# Shaping a nanobody against a YkgJ family cysteine cluster protein

The target was a YkgJ family cysteine cluster protein from the TACK group, possibly a single domain of it, and the binder was a 112-residue nanobody.

Target sequence: MKCVKGCYICCINTNMELTLDDIKRIESLGFNREYFTVVYDDGIPRLRNIDGACVFLDRSSGLCKIYGYRPYGCRIYPVIYDFNRGFIIDRICPARNTIDEREFHGRVYSLKWVLDKLSIMVDADDKE

Starting design: EVQLVESGGGLVQAGGSLRLSCVASGIDISHSPMAWYRQPPGNERDWVATIKGGETVYADSVKGRFTVSRDNAKNTLYLQMNSLEPEDTATYYCWDYNYDIWGQGTLVTVSS

A model of the two together, with the target as the first chain:
Amino acid sequence: MKCVKGCYICCINTNMELTLDDIKRIESLGFNREYFTVVYDDGIPRLRNIDGACVFLDRSSGLCKIYGYRPYGCRIYPVIYDFNRGFIIDRICPARNTIDEREFHGRVYSLKWVLDKLSIMVDADDKE
Amino acid sequence: EVQLVESGGGLVQAGGSLRLSCVASGIDISHSPMAWYRQPPGNERDWVATIKGGETVYADSVKGRFTVSRDNAKNTLYLQMNSLEPEDTATYYCWDYNYDIWGQGTLVTVSS
């Protein structure tokens, strides 16, 4: 996959789930958990948005302040799980057509592991 | 019926300006993520810009020259194109994320 330079669309109104490993990794950089984590009604920890975008987005550069330490879900994006459609490539990503079938399946494999760590139920048809 | 209709394309000299419109009907676009794409003759459709959550993000090739705006009262998305170059010649399409629909496109030709 080849990300479009200067693109930060994925950081706008993010709903990126955080595993415990993700939280601990980011804390190891010196960030307070409450600064970057919010828990919604589903009980799953997620990246906090400030003014409509990820807390770690540097709006002046369009770059992530913690790029090398990003949550697993950010590294797997634009491959996502949709409860109606299953494993898909997020259509809003401008680079969506740069992911070939081998890369897609590799990211699906990784995403299944992340969803299991978060105890997110995957539809039986999508488990295969 | 859900529909996007682009307009405002035409022939313009290099260095000129055009404003494209994308009028939505059958849907309310005021909070929908939307994008402009363009397809140069004989090439694939290229991303131009996206408006999402009050932010507008641009491809490097158009940054500083193109501006996206939205008029909620008119249910219309705009693309203001300034300092046009021959490389901007393409059919321009608007796209709505929530309905996953495209307009028919409007042709922009930039002559040198």

All structures and binding outcomes described here were computed rather than measured. Residues are numbered sequentially along each chain, without an antibody numbering scheme.

The starting design sat mainly across two stretches of the target. In CDR2, Thr50, Lys52, Glu55 and Val57 gathered around target Tyr8, Ile9 and Ile12. In CDR3, Trp95, Tyr97 and Asp100 met target Asp90, Arg91 and Ile92, with Pro33 of CDR1 also resting on that isoleucine. From the framework, Trp47 lay against target Val4, Ile9 and Pro94, and Tyr37 hydrogen-bonded to target Arg96.

Each candidate was built on the best design so far, called the baseline, and compared with it.

## 1. K52G/E55D/D100S

Binder Lys52 had hydrogen-bonded to the backbone of target Ile9 and Ile12, while Glu55 and Asp100 formed salt bridges with target Arg59 and Arg91, respectively. The three mutations, when placed in the baseline, shifted predicted binding very unfavorably.

No reliable pose emerged. Shortening three contacting side chains probably put their partners out of reach, although the blame could not be divided among them.

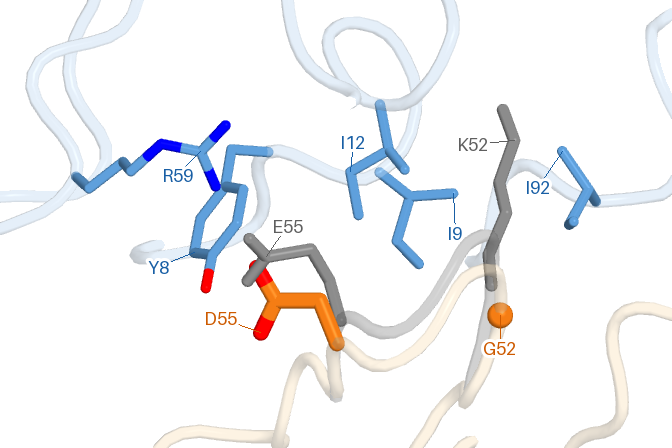
K52G and E55D laid onto the baseline pose near target Ile9, Ile12 and Arg59, with old side chains gray, new ones orange and target residues blue. Only one of the repeated predictions is pictured each time, with dashes for its possible hydrogen bonds; the text counts only contacts that most of the models share.

## 2. I29L

Ile29, in CDR1, had no persistent contact with the target. With I29L in place, the target was predicted to be engaged about as well as by the baseline.

Leucine made no lasting contact either, so this conservative swap probably went unnoticed at the interface. It was not kept.

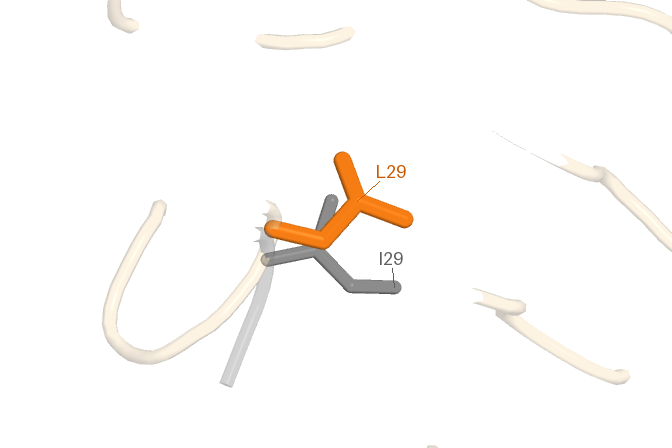
I29L, with no target residue near enough to be drawn.

## 3. P33F/G53K/D100W

Binder Pro33 had rested on target Ile92, Gly53 had grazed target Ile12 and Asn13, and Asp100 had paired with target Arg91. Predicted affinity was greatly diminished versus the baseline.

The nanobody could not be placed with confidence. Three bulkier residues may have crowded the interface, or the lost negative charge may have been enough.

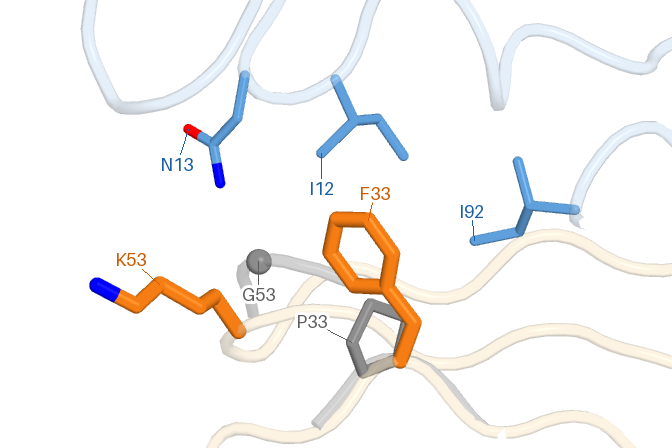
P33F and G53K laid onto the baseline pose beside target Ile12, Asn13 and Ile92.

## 4. T56Y

Thr56, in CDR2, had only brushed target Tyr8. Placing T56Y in the baseline left predicted binding about where it was.

The tyrosine also just skimmed Tyr8, suggesting that its ring found little to cover. Binder Pro33, Thr50 and Lys52 lost their packing against target Ile92 at no evident cost. The mutation was not carried forward.

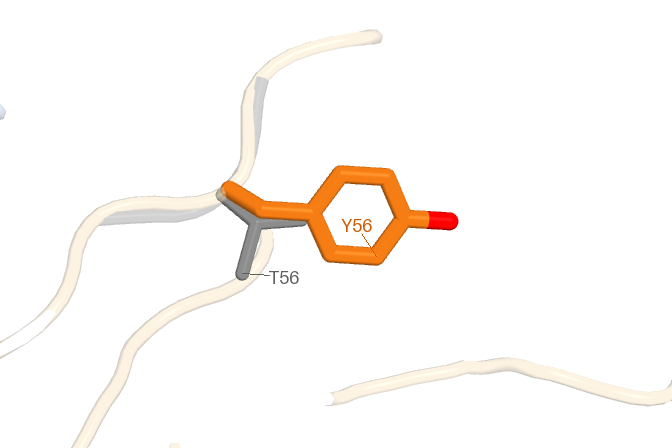
T56Y, with no target residue close enough to be shown.

## 5. Y97R

Tyr97, in CDR3, had hydrogen-bonded to target Asp90 and, through its backbone, to target Arg91, while lying against Arg91 and Ile92. With Y97R in place, the modelled engagement was far worse than the baseline's.

There was no dependable pose to inspect. Arginine could in principle pair with target Asp90, but its positive charge may have been unwelcome beside Arg91.

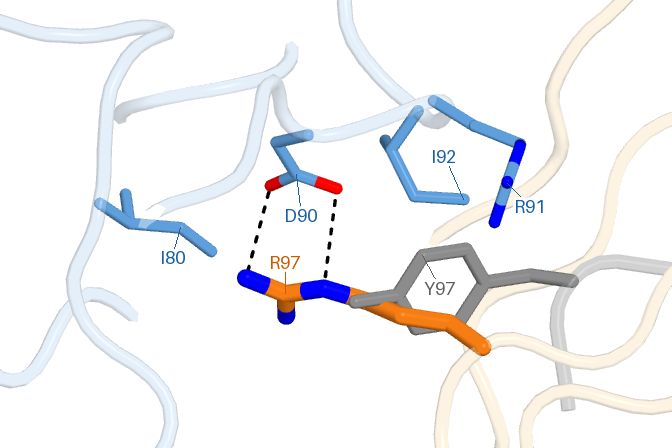
Y97R with target Ile80, Asp90, Arg91 and Ile92.

## 6. D100F

Asp100, in CDR3, had lain against target Arg91 and formed a salt bridge with it. On its own, D100F shifted computed binding sharply for the worse.

No convincing complex was obtained. Phenylalanine can stack against arginine, but this spot appeared to prefer a small, negatively charged partner.

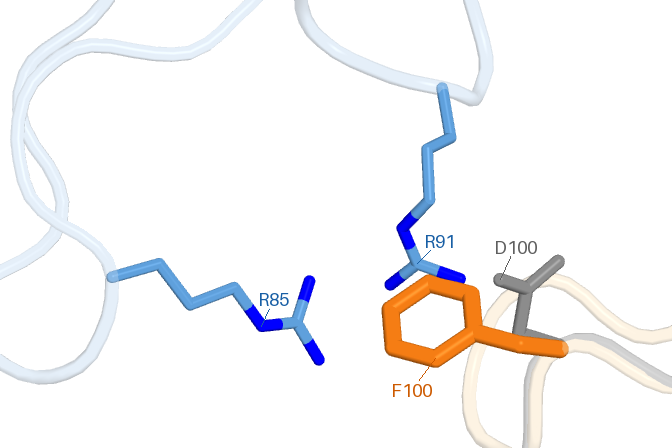
D100F laid onto the baseline pose near target Arg85 and Arg91.

## 7. G54P/E55Y/N98E

Gly54 in CDR2 and Asn98 in CDR3 had no stable target contacts, whereas Glu55 touched target Ile12 and paired with target Arg59. With these mutations in place, the target was predicted to be engaged better than by the baseline.

Binder Tyr55 nestled against target Tyr8, Ile12, Gly52 and Ala53, and hydrogen-bonded to Arg59 and the backbone of Asp51. Binder Pro54 met target Gly52, while Glu98 found no steady partner. The tyrosine plausibly contributed most, trading a salt bridge for broader packing and two hydrogen bonds, but none of the mutations was tested alone. All three entered the new baseline.

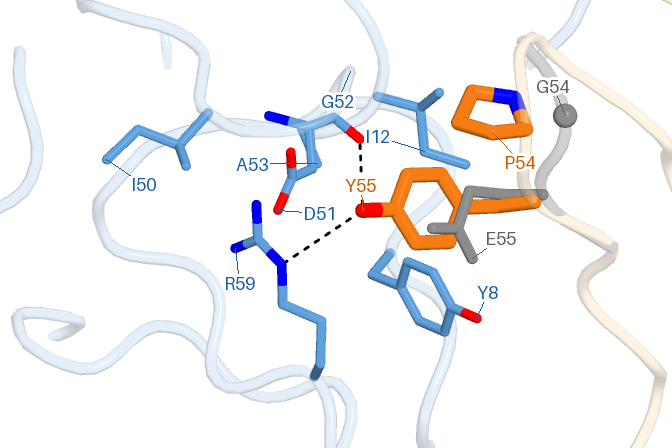
E55Y and G54P among target Tyr8, Ile12, Asp51, Gly52, Ala53 and Arg59.

## 8. Y55F/Y97E/D100N

Binder Tyr55 had hydrogen-bonded to target Asp51 and Arg59, Tyr97 had bonded to target Asp90, and Asp100 had paired with target Arg91. Computed affinity was diminished versus the baseline.

Phe55 kept much of the packing but, lacking a hydroxyl, neither hydrogen bond. Asn100 still touched target Arg91, and Glu97 took over the salt bridge while sitting close to the like charge of target Asp90. Binder Lys52 also lost its bond to target Ile9. Lost bonds and repulsion probably outweighed the gains, which included a contact between binder Asp60 and target Lys5.

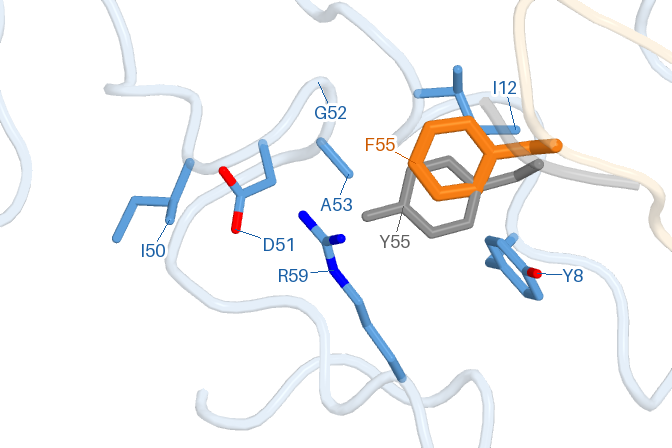
Y55F with target Tyr8, Ile12, Asp51, Gly52, Ala53 and Arg59.

## 9. D100Y

Binder Asp100 had kept its salt bridge to target Arg91 in the baseline. Introducing D100Y shifted predicted binding very unfavorably.

The pose was too uncertain to read. As with phenylalanine, a large neutral ring seemed a poor substitute for the carboxylate, even with a hydroxyl attached.

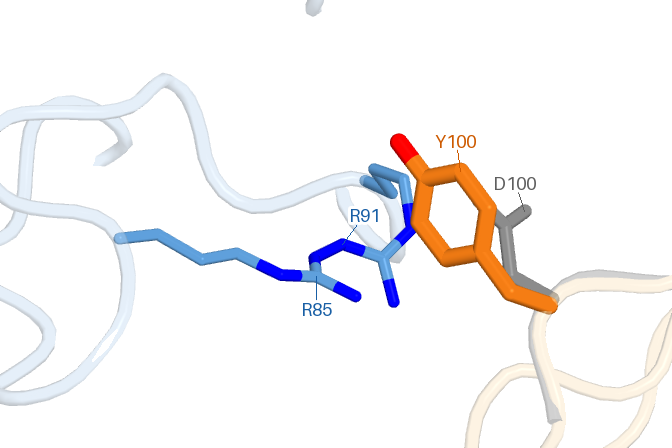
D100Y laid onto the baseline pose near target Arg85 and Arg91.

## 10. Y97R

In this baseline, binder Tyr97 had hydrogen-bonded to target Asp90 and leaned on Ile92. With Y97R in place, the target was predicted to be engaged far worse.

Again no trustworthy pose resulted. The same outcome in two backgrounds suggested a local cause, such as a long cationic side chain next to target Arg91.

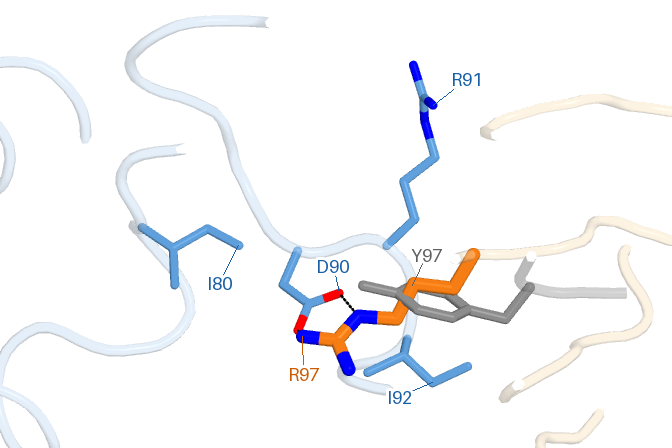
Y97R beside target Ile80, Asp90, Arg91 and Ile92.

## 11. P33L/G53A/Y55H

Binder Pro33 had touched target Ile92, Gly53 had skimmed target Ile12 and Asn13, and Tyr55 had linked target Tyr8 and Ile12 with the Asp51 loop and Arg59. Expected affinity fell below that of the baseline.

Leu33 still reached target Ile92, the Ala53 backbone gained a hydrogen bond to target Asn13, and binder Trp47 picked up target Cys7. His55, however, retained only its contact with target Ile12 and its bond to the Asp51 backbone. The smaller ring's reduced coverage was a likely cause, though it was not isolated.

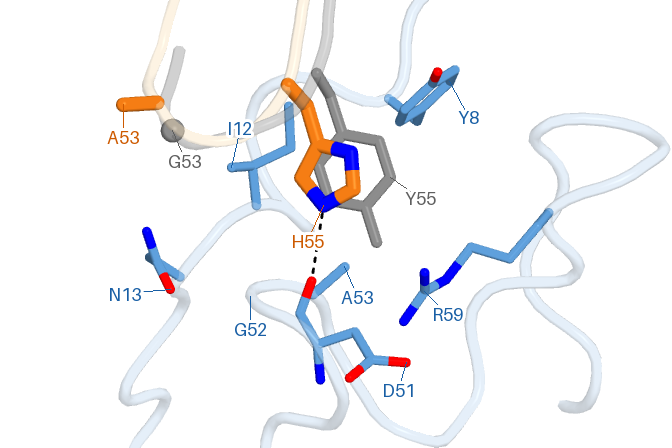
Y55H and G53A with target Tyr8, Ile12, Asn13, Asp51 and Arg59.

## 12. Y55I/V57I/D100V

Binder Tyr55 had covered the patch around target Ile12 and Gly52, Val57 had sat on target Tyr8 and Ile9, and Asp100 had paired with target Arg91. Together, the mutations moved modelled binding strongly in the unfavorable direction.

No clear binding arrangement emerged. These aliphatic side chains could supply neither the tyrosine's hydrogen bonds nor the aspartate's charge, which may explain the drop. The separate effect of V57I remained unknown.

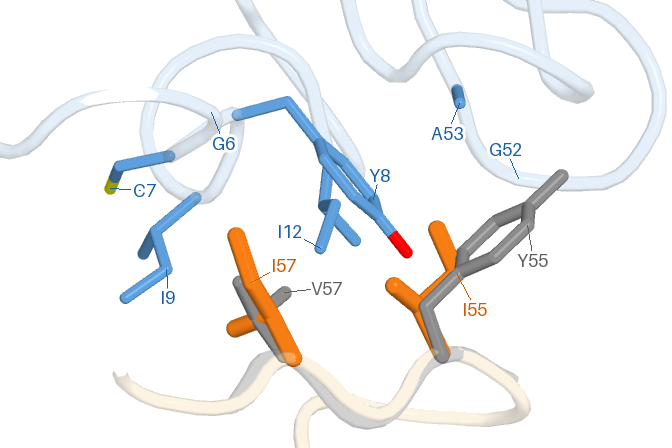
Y55I and V57I laid onto the baseline pose near target Tyr8, Ile9, Ile12, Gly52 and Ala53.

## 13. Y97V

Binder Tyr97 had supplied a hydrogen bond to target Asp90 and packing against Ile92. With Y97V in place, the target was predicted to be engaged better than by the baseline.

Val97 gave up the Asp90 bond but stayed against Ile92, and the backbones of binder Val97 and Glu98 both hydrogen-bonded to target Arg91. Binder Trp95 exchanged target Ile92 for Arg96. In CDR2, Lys52 lost its bond to target Ile9, and Pro54 its contact with target Gly52. A compact hydrophobic residue may have let the CDR3 backbone settle more favorably against Arg91. This candidate became the baseline.

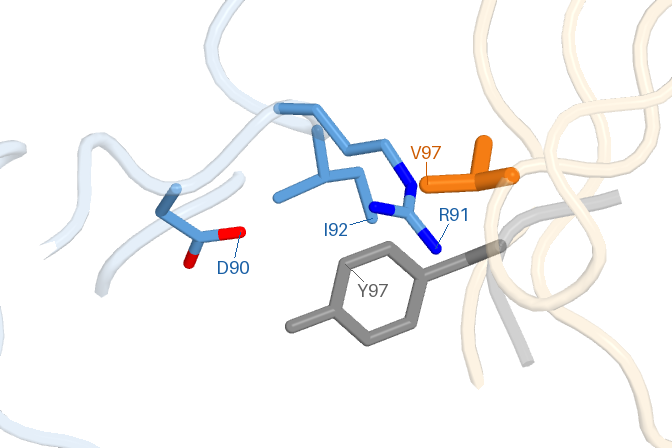
Y97V with target Asp90, Arg91 and Ile92.

## 14. K52P/Y55F/V97N

Binder Lys52 and Tyr55 had hydrogen-bonded to the backbone of target Ile12 and Asp51, respectively, and Val97 had contacted target Arg91 and Ile92. Predicted affinity was much diminished versus the baseline.

The complex could not be modelled reliably. Two side-chain hydrogen-bond donors disappeared from CDR2, proline may have distorted that loop, and polar asparagine probably suited target Ile92 less well. Any of these could have contributed.

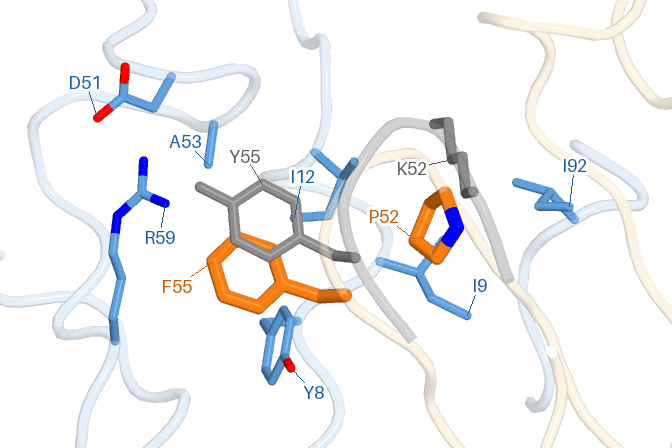
Y55F and K52P with target Tyr8, Ile9, Ile12, Asp51 and Ile92.

## 15. K52R/G53N/W95K

Binder Lys52 had contacted target Ile12 and Ile92, Gly53 had lightly touched target Asn13, and Trp95 had lain against target Arg91 and Arg96. These mutations, when placed in the baseline, shifted computed binding very unfavorably.

No credible pose was found. Replacing an aromatic surface with lysine beside two arginines may have caused repulsion, although the larger CDR2 residues could also have interfered.

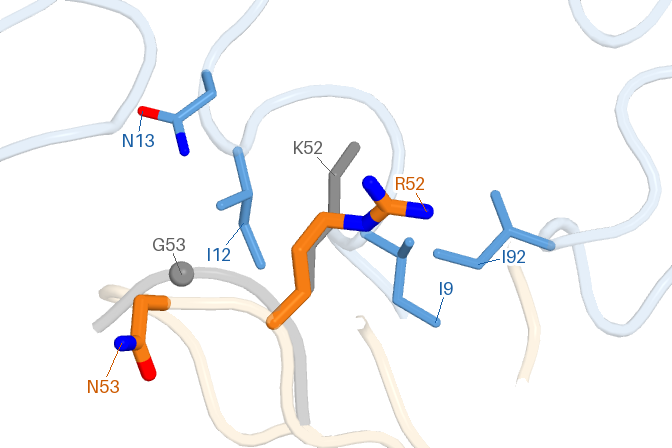
K52R and G53N laid onto the baseline pose near target Ile9, Ile12, Asn13 and Ile92.

## 16. I29L

Binder Ile29 still had no lasting partner on the target. With I29L in place, predicted engagement roughly matched the baseline's.

Leucine again formed no steady contact, consistent with a position outside the binding surface, and it was not adopted.

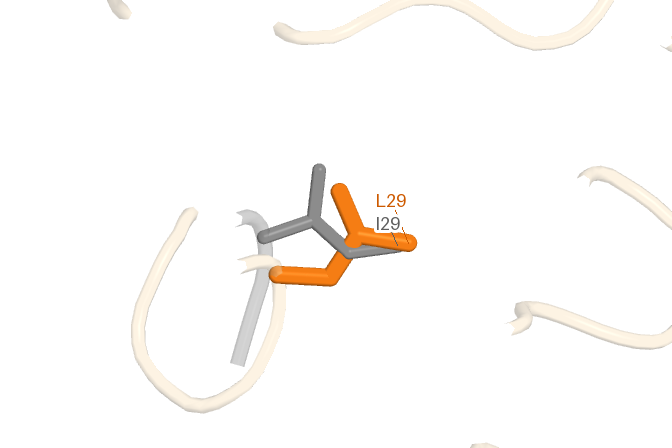
I29L, with no target residue within drawing distance.

## 17. D28T

Asp28, in CDR1, had made no sustained contact with the target. With D28T, predicted affinity was retained at about the baseline's level.

Thr28 made none either. Binder Lys52 regained its bond to the backbone of target Ile9, but without apparent benefit, and the baseline stood.

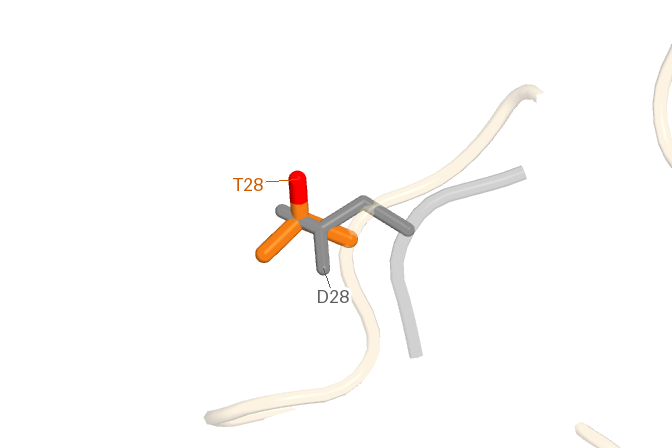
D28T, with no target residue near enough to appear.

## The final design and what the target favored

The best design was candidate 13, carrying G54P/E55Y/Y97V/N98E. It was predicted to bind better than the starting design, with moderate confidence in its modelled interface.

Final design: EVQLVESGGGLVQAGGSLRLSCVASGIDISHSPMAWYRQPPGNERDWVATIKGPYTVYADSVKGRFTVSRDNAKNTLYLQMNSLEPEDTATYYCWDVEYDIWGQGTLVTVSS

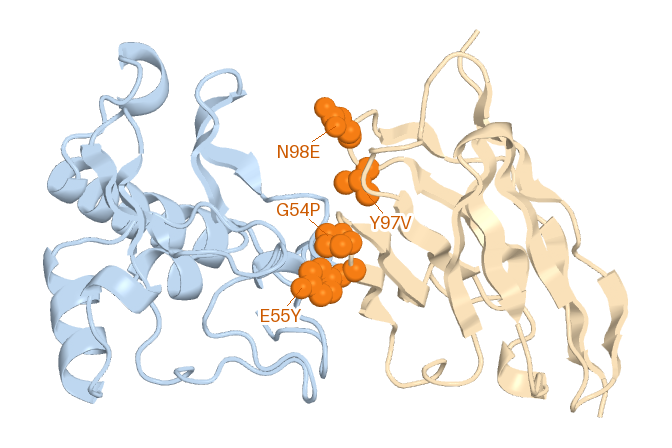
The whole final complex, with the target pale blue, the binder pale orange and side chains that differ from the start as orange spheres.

The predictions favored a binder that covered target Tyr8, Ile9, Ile12 and Ile92 while hydrogen-bonding to nearby backbone. Binder Pro33, Trp47, Thr50, Lys52 and Val57 supplied much of that cover, and Lys52 also bonded to the Ile12 backbone. At binder position 55, tyrosine offered both a broad ring and a bond to the backbone of target Asp51. The evidence for positions 33, 52, 55 and 57 came only from combined mutations, and Tyr37, Trp47 and Thr50 were never varied.

Around target Arg91 and Arg96, the favored binder presented aromatic Trp95, hydrogen-bonding Tyr37, a compact hydrophobic valine at 97 and aspartate at 100. Every candidate that replaced Asp100 fared worse, although the final model showed it only packing against Arg91, so size may have mattered alongside charge.

The predictions argued against aromatic rings at binder position 100, added positive charge near target Arg91, and combinations that stripped CDR2 of its hydrogen bonds. The substitutions tried at binder positions 28, 29 and 56 offered no predicted gain.